Nanobody substitutions against a DUF4440 domain-containing protein

The starting nanobody lies across the target's strands and loops, using all three CDRs and a little framework.

Target sequence: MGKDVTTGTGDDVQADILAIHEQWSTAIVSNDAERIGRFMADDWVIVSDSGITSKEQFLSIIQSGELTHSTFDRVNDARVRTYGDTAVLTARLTNTAHYRGRQFDADEWTTDVFVRRNGRWLCVLSHITAAATP

Starting nanobody: QVQLVESGGGLVQAGGSLRLSCAASGSILSTNTRGWYRQAPGKQRELVAAINNGGITNYADSVKGRFTISRDNAKNTVYLQMNSLKPGDTAVYYCNLLTYEFGTIEEYWGQGTQVTVSS

Predicted structure:
Amino acid sequence: MGKDVTTGTGDDVQADILAIHEQWSTAIVSNDAERIGRFMADDWVIVSDSGITSKEQFLSIIQSGELTHSTFDRVNDARVRTYGDTAVLTARLTNTAHYRGRQFDADEWTTDVFVRRNGRWLCVLSHITAAATP
Amino acid sequence: QVQLVESGGGLVQAGGSLRLSCAASGSILSTNTRGWYRQAPGKQRELVAAINNGGITNYADSVKGRFTISRDNAKNTVYLQMNSLKPGDTAVYYCNLLTYEFGTIEEYWGQGTQVTVSS
Repeated sequence: MGKDVTTGTGDDVQADILAIHEQWSTAIVSNDAERIGRFMADDWVIVSDSGITSKEQFLSIIQSGELTHSTFDRVNDARVRTYGDTAVLTARLTNTAHYRGRQFDADEWTTDVFVRRNGRWLCVLSHITAAATP
Repeated sequence: QVQLVESGGGLVQAGGSLRLSCAASGSILSTNTRGWYRQAPGKQRELVAAINNGGITNYADSVKGRFTISRDNAKNTVYLQMNSLKPGDTAVYYCNLLTYEFGTIEEYWGQGTQVTVSS
């Protein structure tokens, strides 16, 4: 006899962050830079092995049409932790990207930091590392 | 800093074969694609063949069935085997490396190697 596990979905920050991340993933494969940018704070950056890339730098290559994504998928259950008005999502993500006719198949661990302001969650920081191959 | 060095170019008679090599030095991100471009005098540089880190290949229609791209990850080297060469294959051949992380593309070029196919 176990108790029902009932999730309160209306106020659950974890559910909100997962839904936002899914919407952002959909925007990424739309290749619409304005749509993608709505999920990002103005001072968002991504940190990778190449260093730090600004929101403006990231969106300009998409806006130009030089970089497109045709897939962008979470391949595990995301880990979400909430610290007041800050939420941290970590997931393993795969994507298919195209740049000047060249295809890339990426598999990366990503951490996204979201901050709530005026009732909106915006990503302020992303960090990626290449996933180890099995 | 990644550096690319081509070798294996030269003069060959039509119908002959050459194998080009492109060795890469430096640290290369695992998500990448290696490629060969060529440029004949007075023409635009064109992609000849590419191979990504998962082994997916792409060829220009003009070289399909004659050219084969391959990579040796232990030597950090890509090869272009060119068979059944034609005078129209005469060009400077450049190796190319693109690396990708979400949000970042980096591009590197070799200095080129001349291939001349005589009739």

CDR1, CDR2 and the framework gather around target R102, F104 and D105, while CDR3 reaches the target's S48–S50 loop and a hydrophobic patch around F58. Numbering is sequential along each chain, and residues are the nanobody's unless marked as the target's. All structures and binding effects here are computed, not measured. Each variant is built on the best design so far, the parent sequence.

1. What do N53L and E101Q do? N53 in CDR2 grazes target D105, and E101 in CDR3 hydrogen bonds to the target's S48–S50 loop. Predicted affinity is much lower. L53 has no steady partner, and Q101 makes only a hydrogen bond to target D49. The loop's hydroxyls and backbone may prefer a carboxylate to an amide.

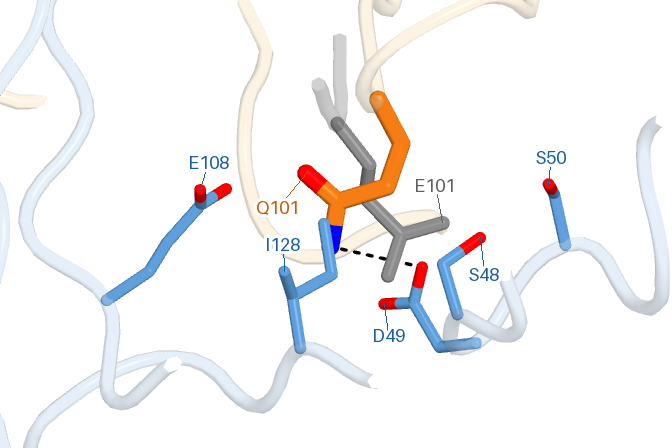
E101Q near target S48, D49 and S50, with the old side chain gray, the new one orange and target residues blue. The close-ups each come from a single predicted structure, whose polar contacts are dashed; the discussion ignores those that don't recur across predictions.

2. How do Y100R and G103D fare in CDR3? Y100 packs against target L67, A97 and F104, and G103 brushes target T53 and F58. The pair is expected to reduce affinity sharply. No reliable pose emerges, perhaps because both charges would face largely nonpolar surfaces.

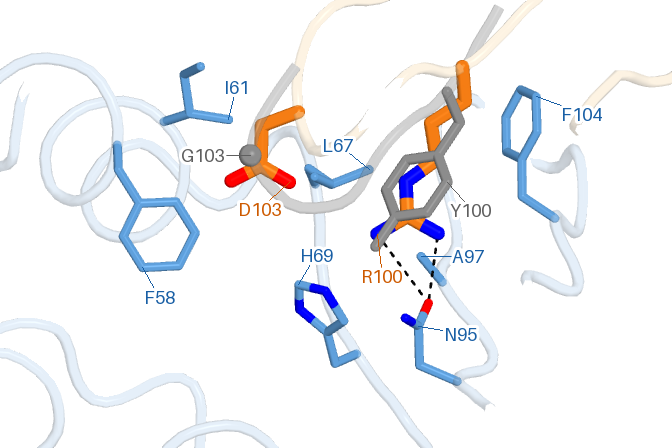
Y100R and G103D with target F58, L67, A97 and F104.

3. What follows from G54S and E101D? G54 in CDR2 has no steady contact, while E101 holds the target's S48–S50 loop. Predicted affinity is higher, and this becomes the parent sequence. The shorter D101 keeps hydrogen bonds to target S48 and S50, S54 bonds to target D105, and N53 now bonds to that residue's backbone. Either substitution could supply the gain.

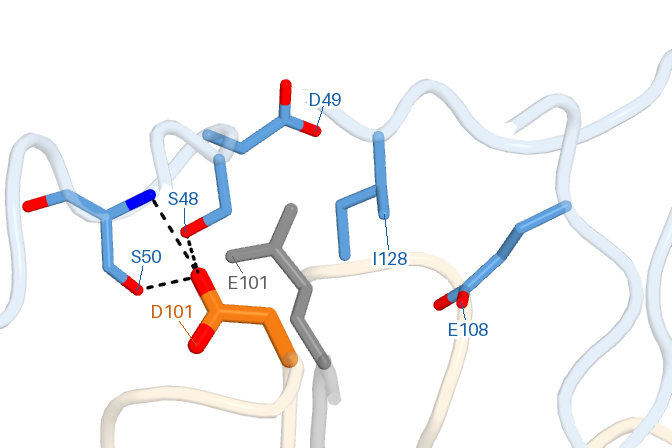
E101D beside target S48, D49 and S50.

4. What about L98E with G103A? L98 in CDR3 rests against target Y99, R102 and F104, and G103 skims target T53. This is predicted to be very harmful. E98 forms a salt bridge with target R102, but N96 loses its hydrogen bond to that arginine. A103 contacts target T53 and F58. The salt bridge may not repay burying a charge beside aromatic rings.

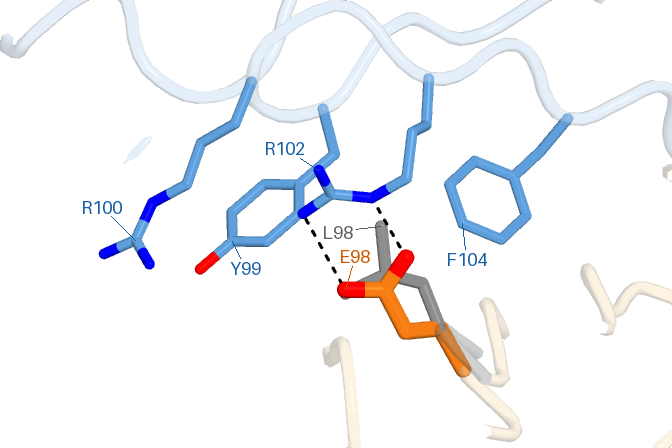
L98E among target Y99, R102 and F104.

5. How does the interface take N32L and T99Y? N32 in CDR1 and T99 in CDR3 both have only marginal contact with target F104. Predicted affinity falls steeply. L32 adds nothing, while Y99 hydrogen bonds to target D49 and packs against target S50. D101 now sits close to target D49, so repulsion may outweigh the new contacts.

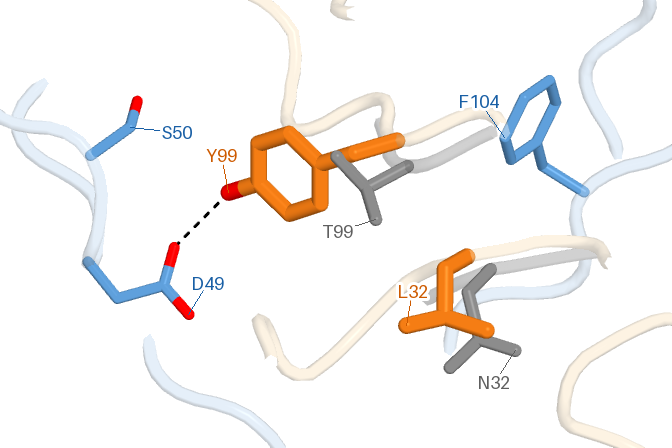
T99Y and N32L with target D49, S50 and F104.

6. What happens with T33D and E107W? T33 in CDR1 lies against target R102 and F104, and E107 in CDR3 forms a salt bridge with target R100. Predicted affinity is far lower. The variant has no dependable pose; losing the salt bridge or placing a charge by target F104 could be responsible.

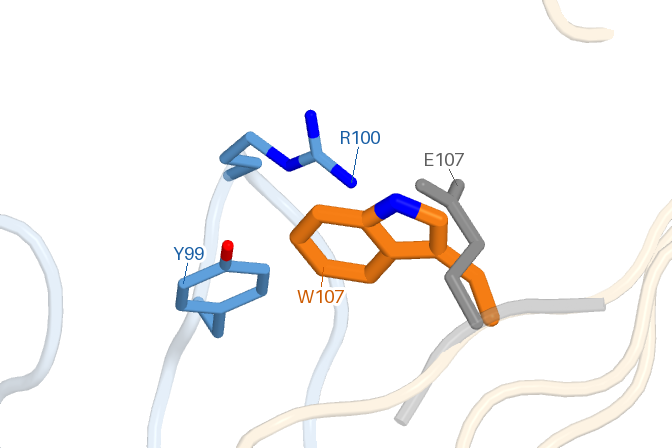
E107W near target Y99 and R100, with the variant laid onto the parent's pose.

7. Where do T33S and D101K lead? T33 contacts target R102 and F104, and D101 hydrogen bonds to target S48 and S50. They are expected to reduce affinity. S33 keeps its packing and adds hydrogen bonds to target R102. K101 reaches target E108 in a salt bridge but gives up the loop's hydrogen bonds, the likelier cost.

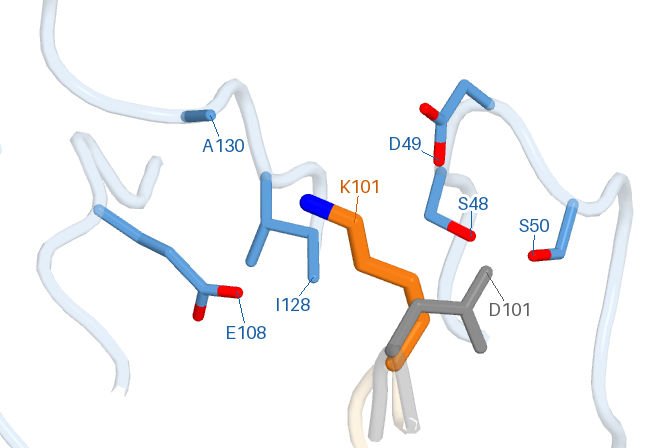
D101K with target S48, S50 and E108.

8. Do T99D and T104V matter? In CDR3, T99 grazes target F104, and T104 grazes target S50 and T53. Predicted affinity is much lower. The replacements touch the same residues just as lightly, and F102 gains contact with target I128, so the contacts do not explain the result.

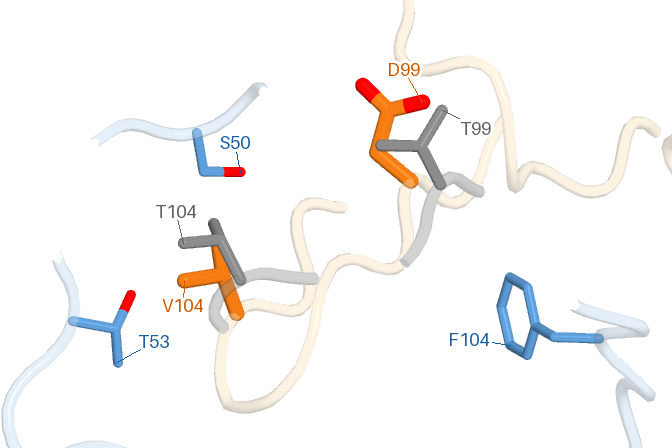
T104V and T99D with target S50, T53 and F104.

9. What does T33S do alongside N58I? T33 packs against target R102 and F104, while N58 in CDR2 has no steady partner. The pair is expected to enhance affinity and is carried forward. S33 again hydrogen bonds to target R102, through both side chain and backbone, and I58 brushes target G101 and R102. The smaller serine may let the arginine settle better, though its effect is not isolated.

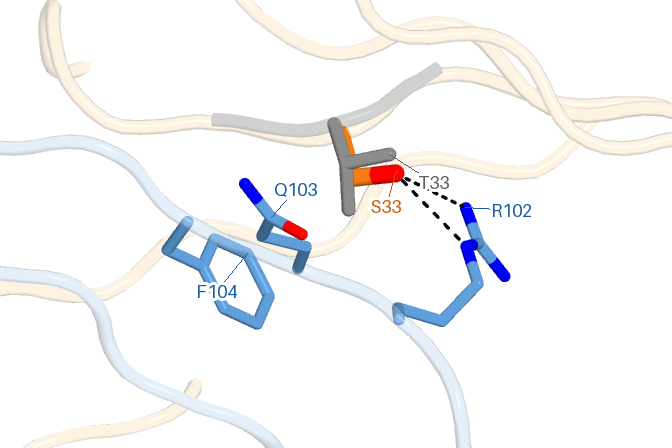
T33S beside target R102, Q103 and F104.

10. How do T99R and Y100I compare with this parent? T99 skims target F104, while Y100 packs against target L67, A97 and F104 and bonds to target H69. They are predicted to be harmful. R99 forms a salt bridge with target D49, and I100 contacts target L67, Y99 and F104. However, D101 loses its bond to the backbone of target D49 and lies near that residue's charge, which may be the penalty.

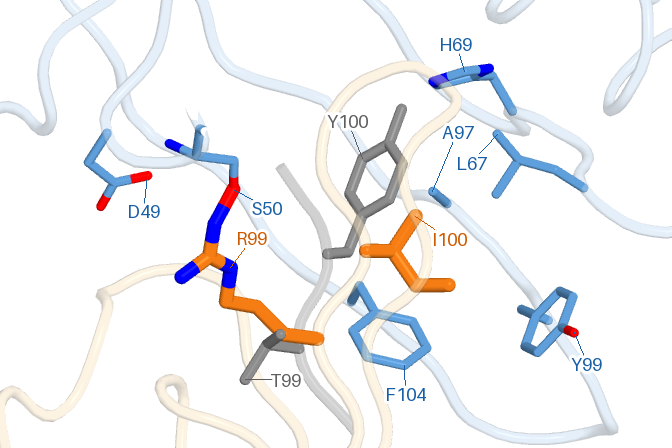
Y100I and T99R with target D49, L67, Y99 and F104.

11. What comes of S33T and D101S? S33 bonds to target R102, and D101 makes several hydrogen bonds to the target's S48–S50 loop. Predicted affinity drops a long way. T33 loses the backbone hydrogen bond, and S101 bonds only to target S48. Earlier parents accommodate T33, so the missing carboxylate is the stronger suspect.

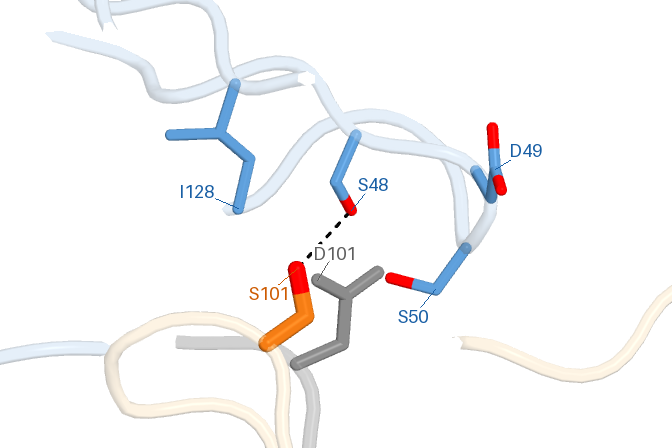
D101S beside target S48, D49 and S50.

12. What is the effect of Y100N and E106G? Y100 spans target L67, H69, A97 and F104, whereas E106 in CDR3 has no steady contact. The change is predicted to be helpful, giving a new parent sequence. N100 touches only target F104, G106 has no steady partner, and F102 gains packing against target I128. Less bulk or a more flexible backbone may seat CDR3 better.

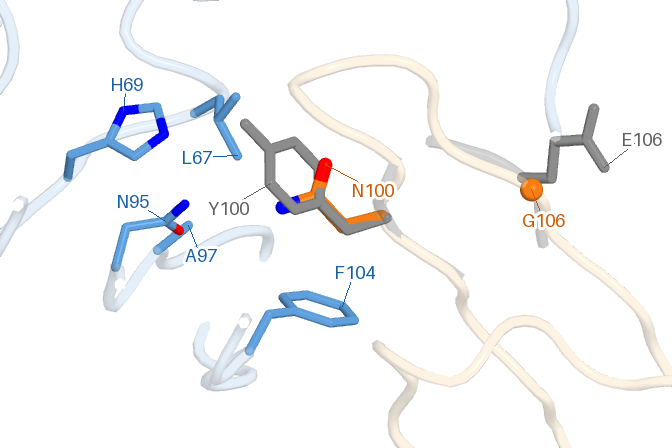
Y100N and E106G with target L67, H69, A97 and F104.

13. How do N53Y and N100L perform? N53 bonds to the backbone of target D105, and N100 contacts target F104. They are expected to reduce affinity greatly. L100 adds contact with target L67, but Y53 finds no steady partner, and T31 and S54 lose packing. As with N53L, replacing this asparagine may unsettle CDR2.

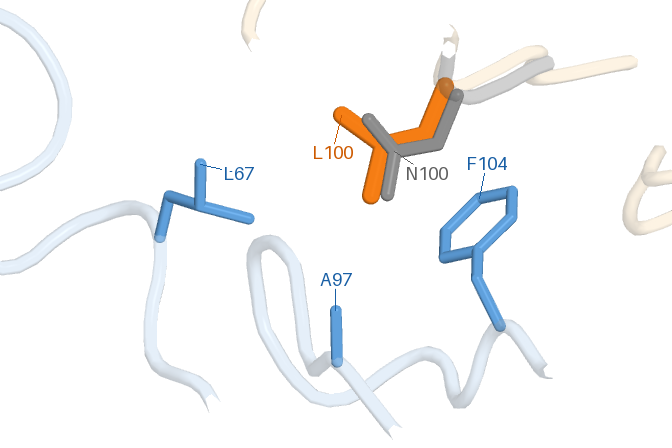
N100L with target L67, A97 and F104.

14. What about S33R with N100Y? S33 sits against target R102 and F104, and N100 also touches target F104. Predicted affinity is far lower, and no trustworthy pose is found. Since earlier parents accommodate Y100, the more plausible cause is a long, positive R33 crowding target R102.

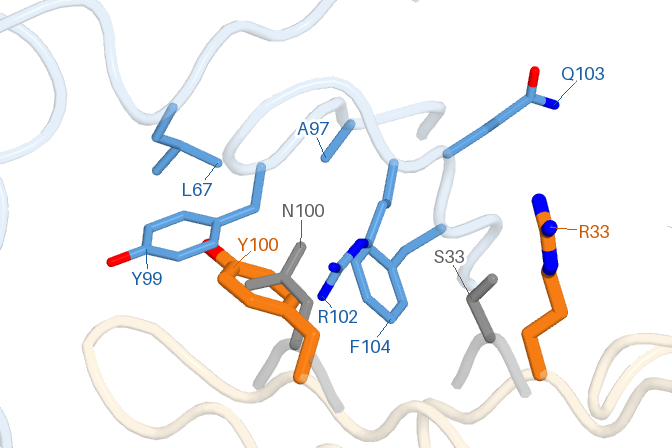
N100Y and S33R with target L67, R102 and F104.

15. What do L98A and F102L bring? L98 packs against target R102 and F104, while F102 in CDR3 nestles among target I46, F58, F72 and I128. The pair is predicted to be very harmful. A98 no longer reaches target R102, L102 misses target F72, and S33 and A50 also lose packing against the arginine. The smaller side chains probably leave both sites underfilled.

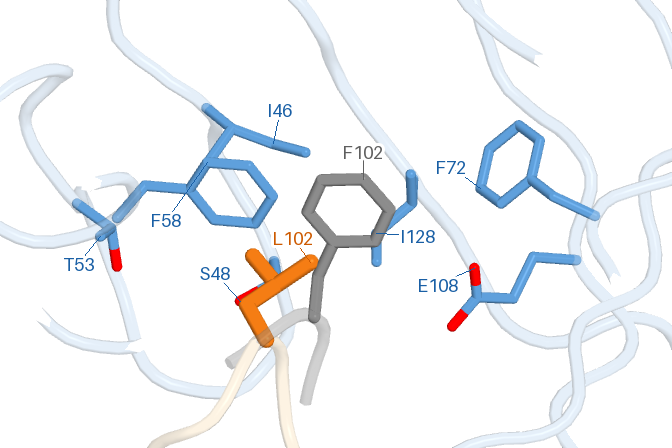
F102L among target I46, F58, F72 and I128.

16. How do D101R and E107S turn out? D101 holds the target's S48–S50 loop, and E107 pairs with target R100. Predicted affinity is much lower. No pose can be assigned with confidence, plausibly because two acidic anchors disappear together.

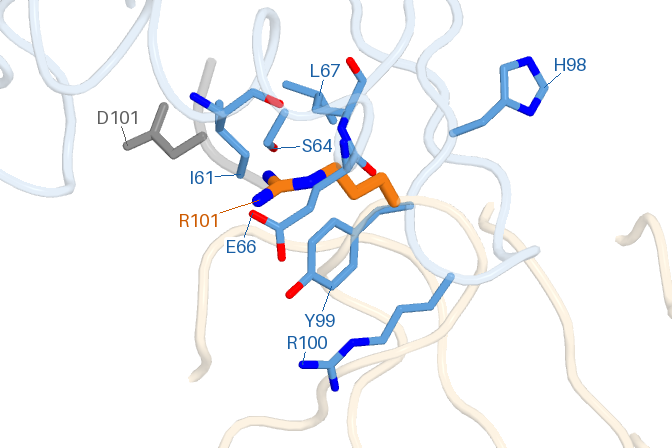
D101R and target I61, L67, Y99 and R100, with the variant laid onto the parent's pose.

17. What happens in CDR2 with A50V and N52T? A50 rests against target R102, and N52 bonds to target D105 and the backbone of target Q103. They are expected to reduce affinity markedly. V50 still touches the arginine and T52 still bonds to the aspartate, but the backbone bond is gone and S33 loses packing against target R102. Branched side chains may fit this space poorly.

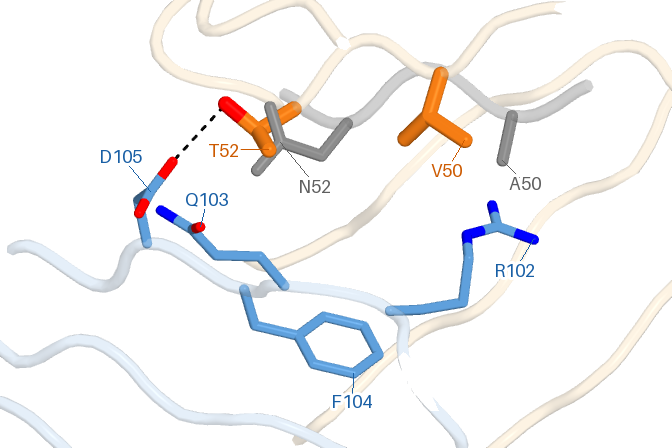
N52T and A50V beside target R102, Q103, F104 and D105.

18. What results from G103L and T104F? G103 brushes target I61 and L67, while T104 packs against target S50 and bonds to target T53. Predicted affinity falls sharply. L103 contacts target F58, and F104 contacts target S50, T53 and I61, but the hydrogen bond is lost and F102 leaves target I128. The added bulk seems to displace the CDR3 tip.

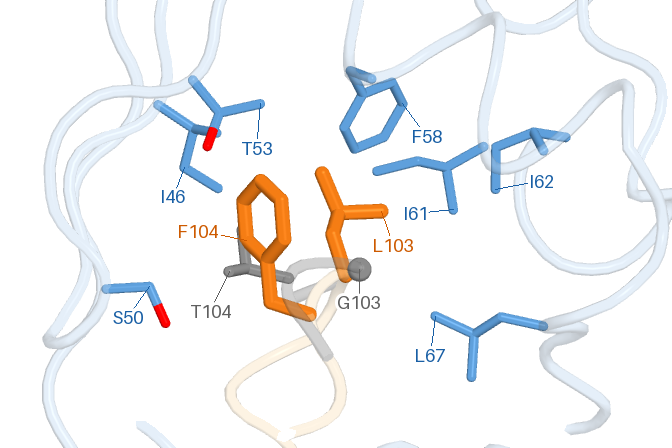
T104F and G103L with target S50, T53, F58 and I61.

The best design is variant 12, carrying T33S, G54S, N58I, Y100N, E101D and E106G. Its interface is modelled with confidence, and its predicted affinity is far higher than the starting design's.

Final nanobody: QVQLVESGGGLVQAGGSLRLSCAASGSILSTNSRGWYRQAPGKQRELVAAINNSGITIYADSVKGRFTISRDNAKNTVYLQMNSLKPGDTAVYYCNLLTNDFGTIGEYWGQGTQVTVSS

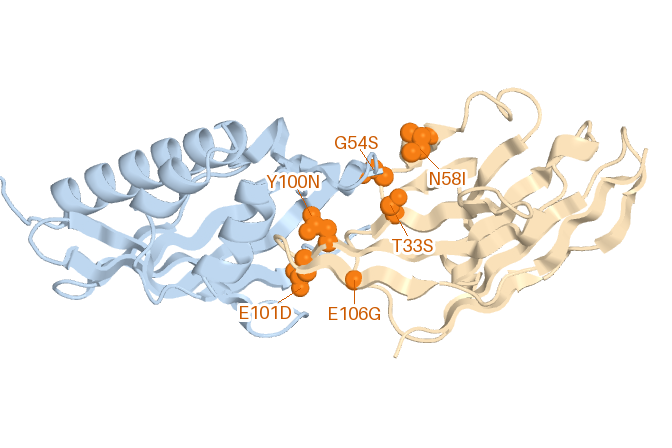
The final complex, with the target pale blue, the nanobody pale orange and side chains that differ from the start as orange spheres.

Because the substitutions come in pairs, preferences at single positions remain inferences. Around target R102 and F104, the predictions favor a small hydroxyl at 33, alanine at 50 and leucine at 98, with Y37 and N96 hydrogen bonding to the arginine. Along target Q103–D105, they favor the compact polar residues N52, N53 and S54. In CDR3, they favor aspartate at 101 for the target's S48–S50 loop, phenylalanine at 102 for the hydrophobic patch, and glutamate at 107 opposite target R100. They also favor keeping CDR3 compact, with T99, G103, T104 and the N100–G106 pairing. They disfavor charge at 33 or 98, a positive or neutral residue at 101, and added bulk at 53, 99, 103 or 104, even where it creates new contacts.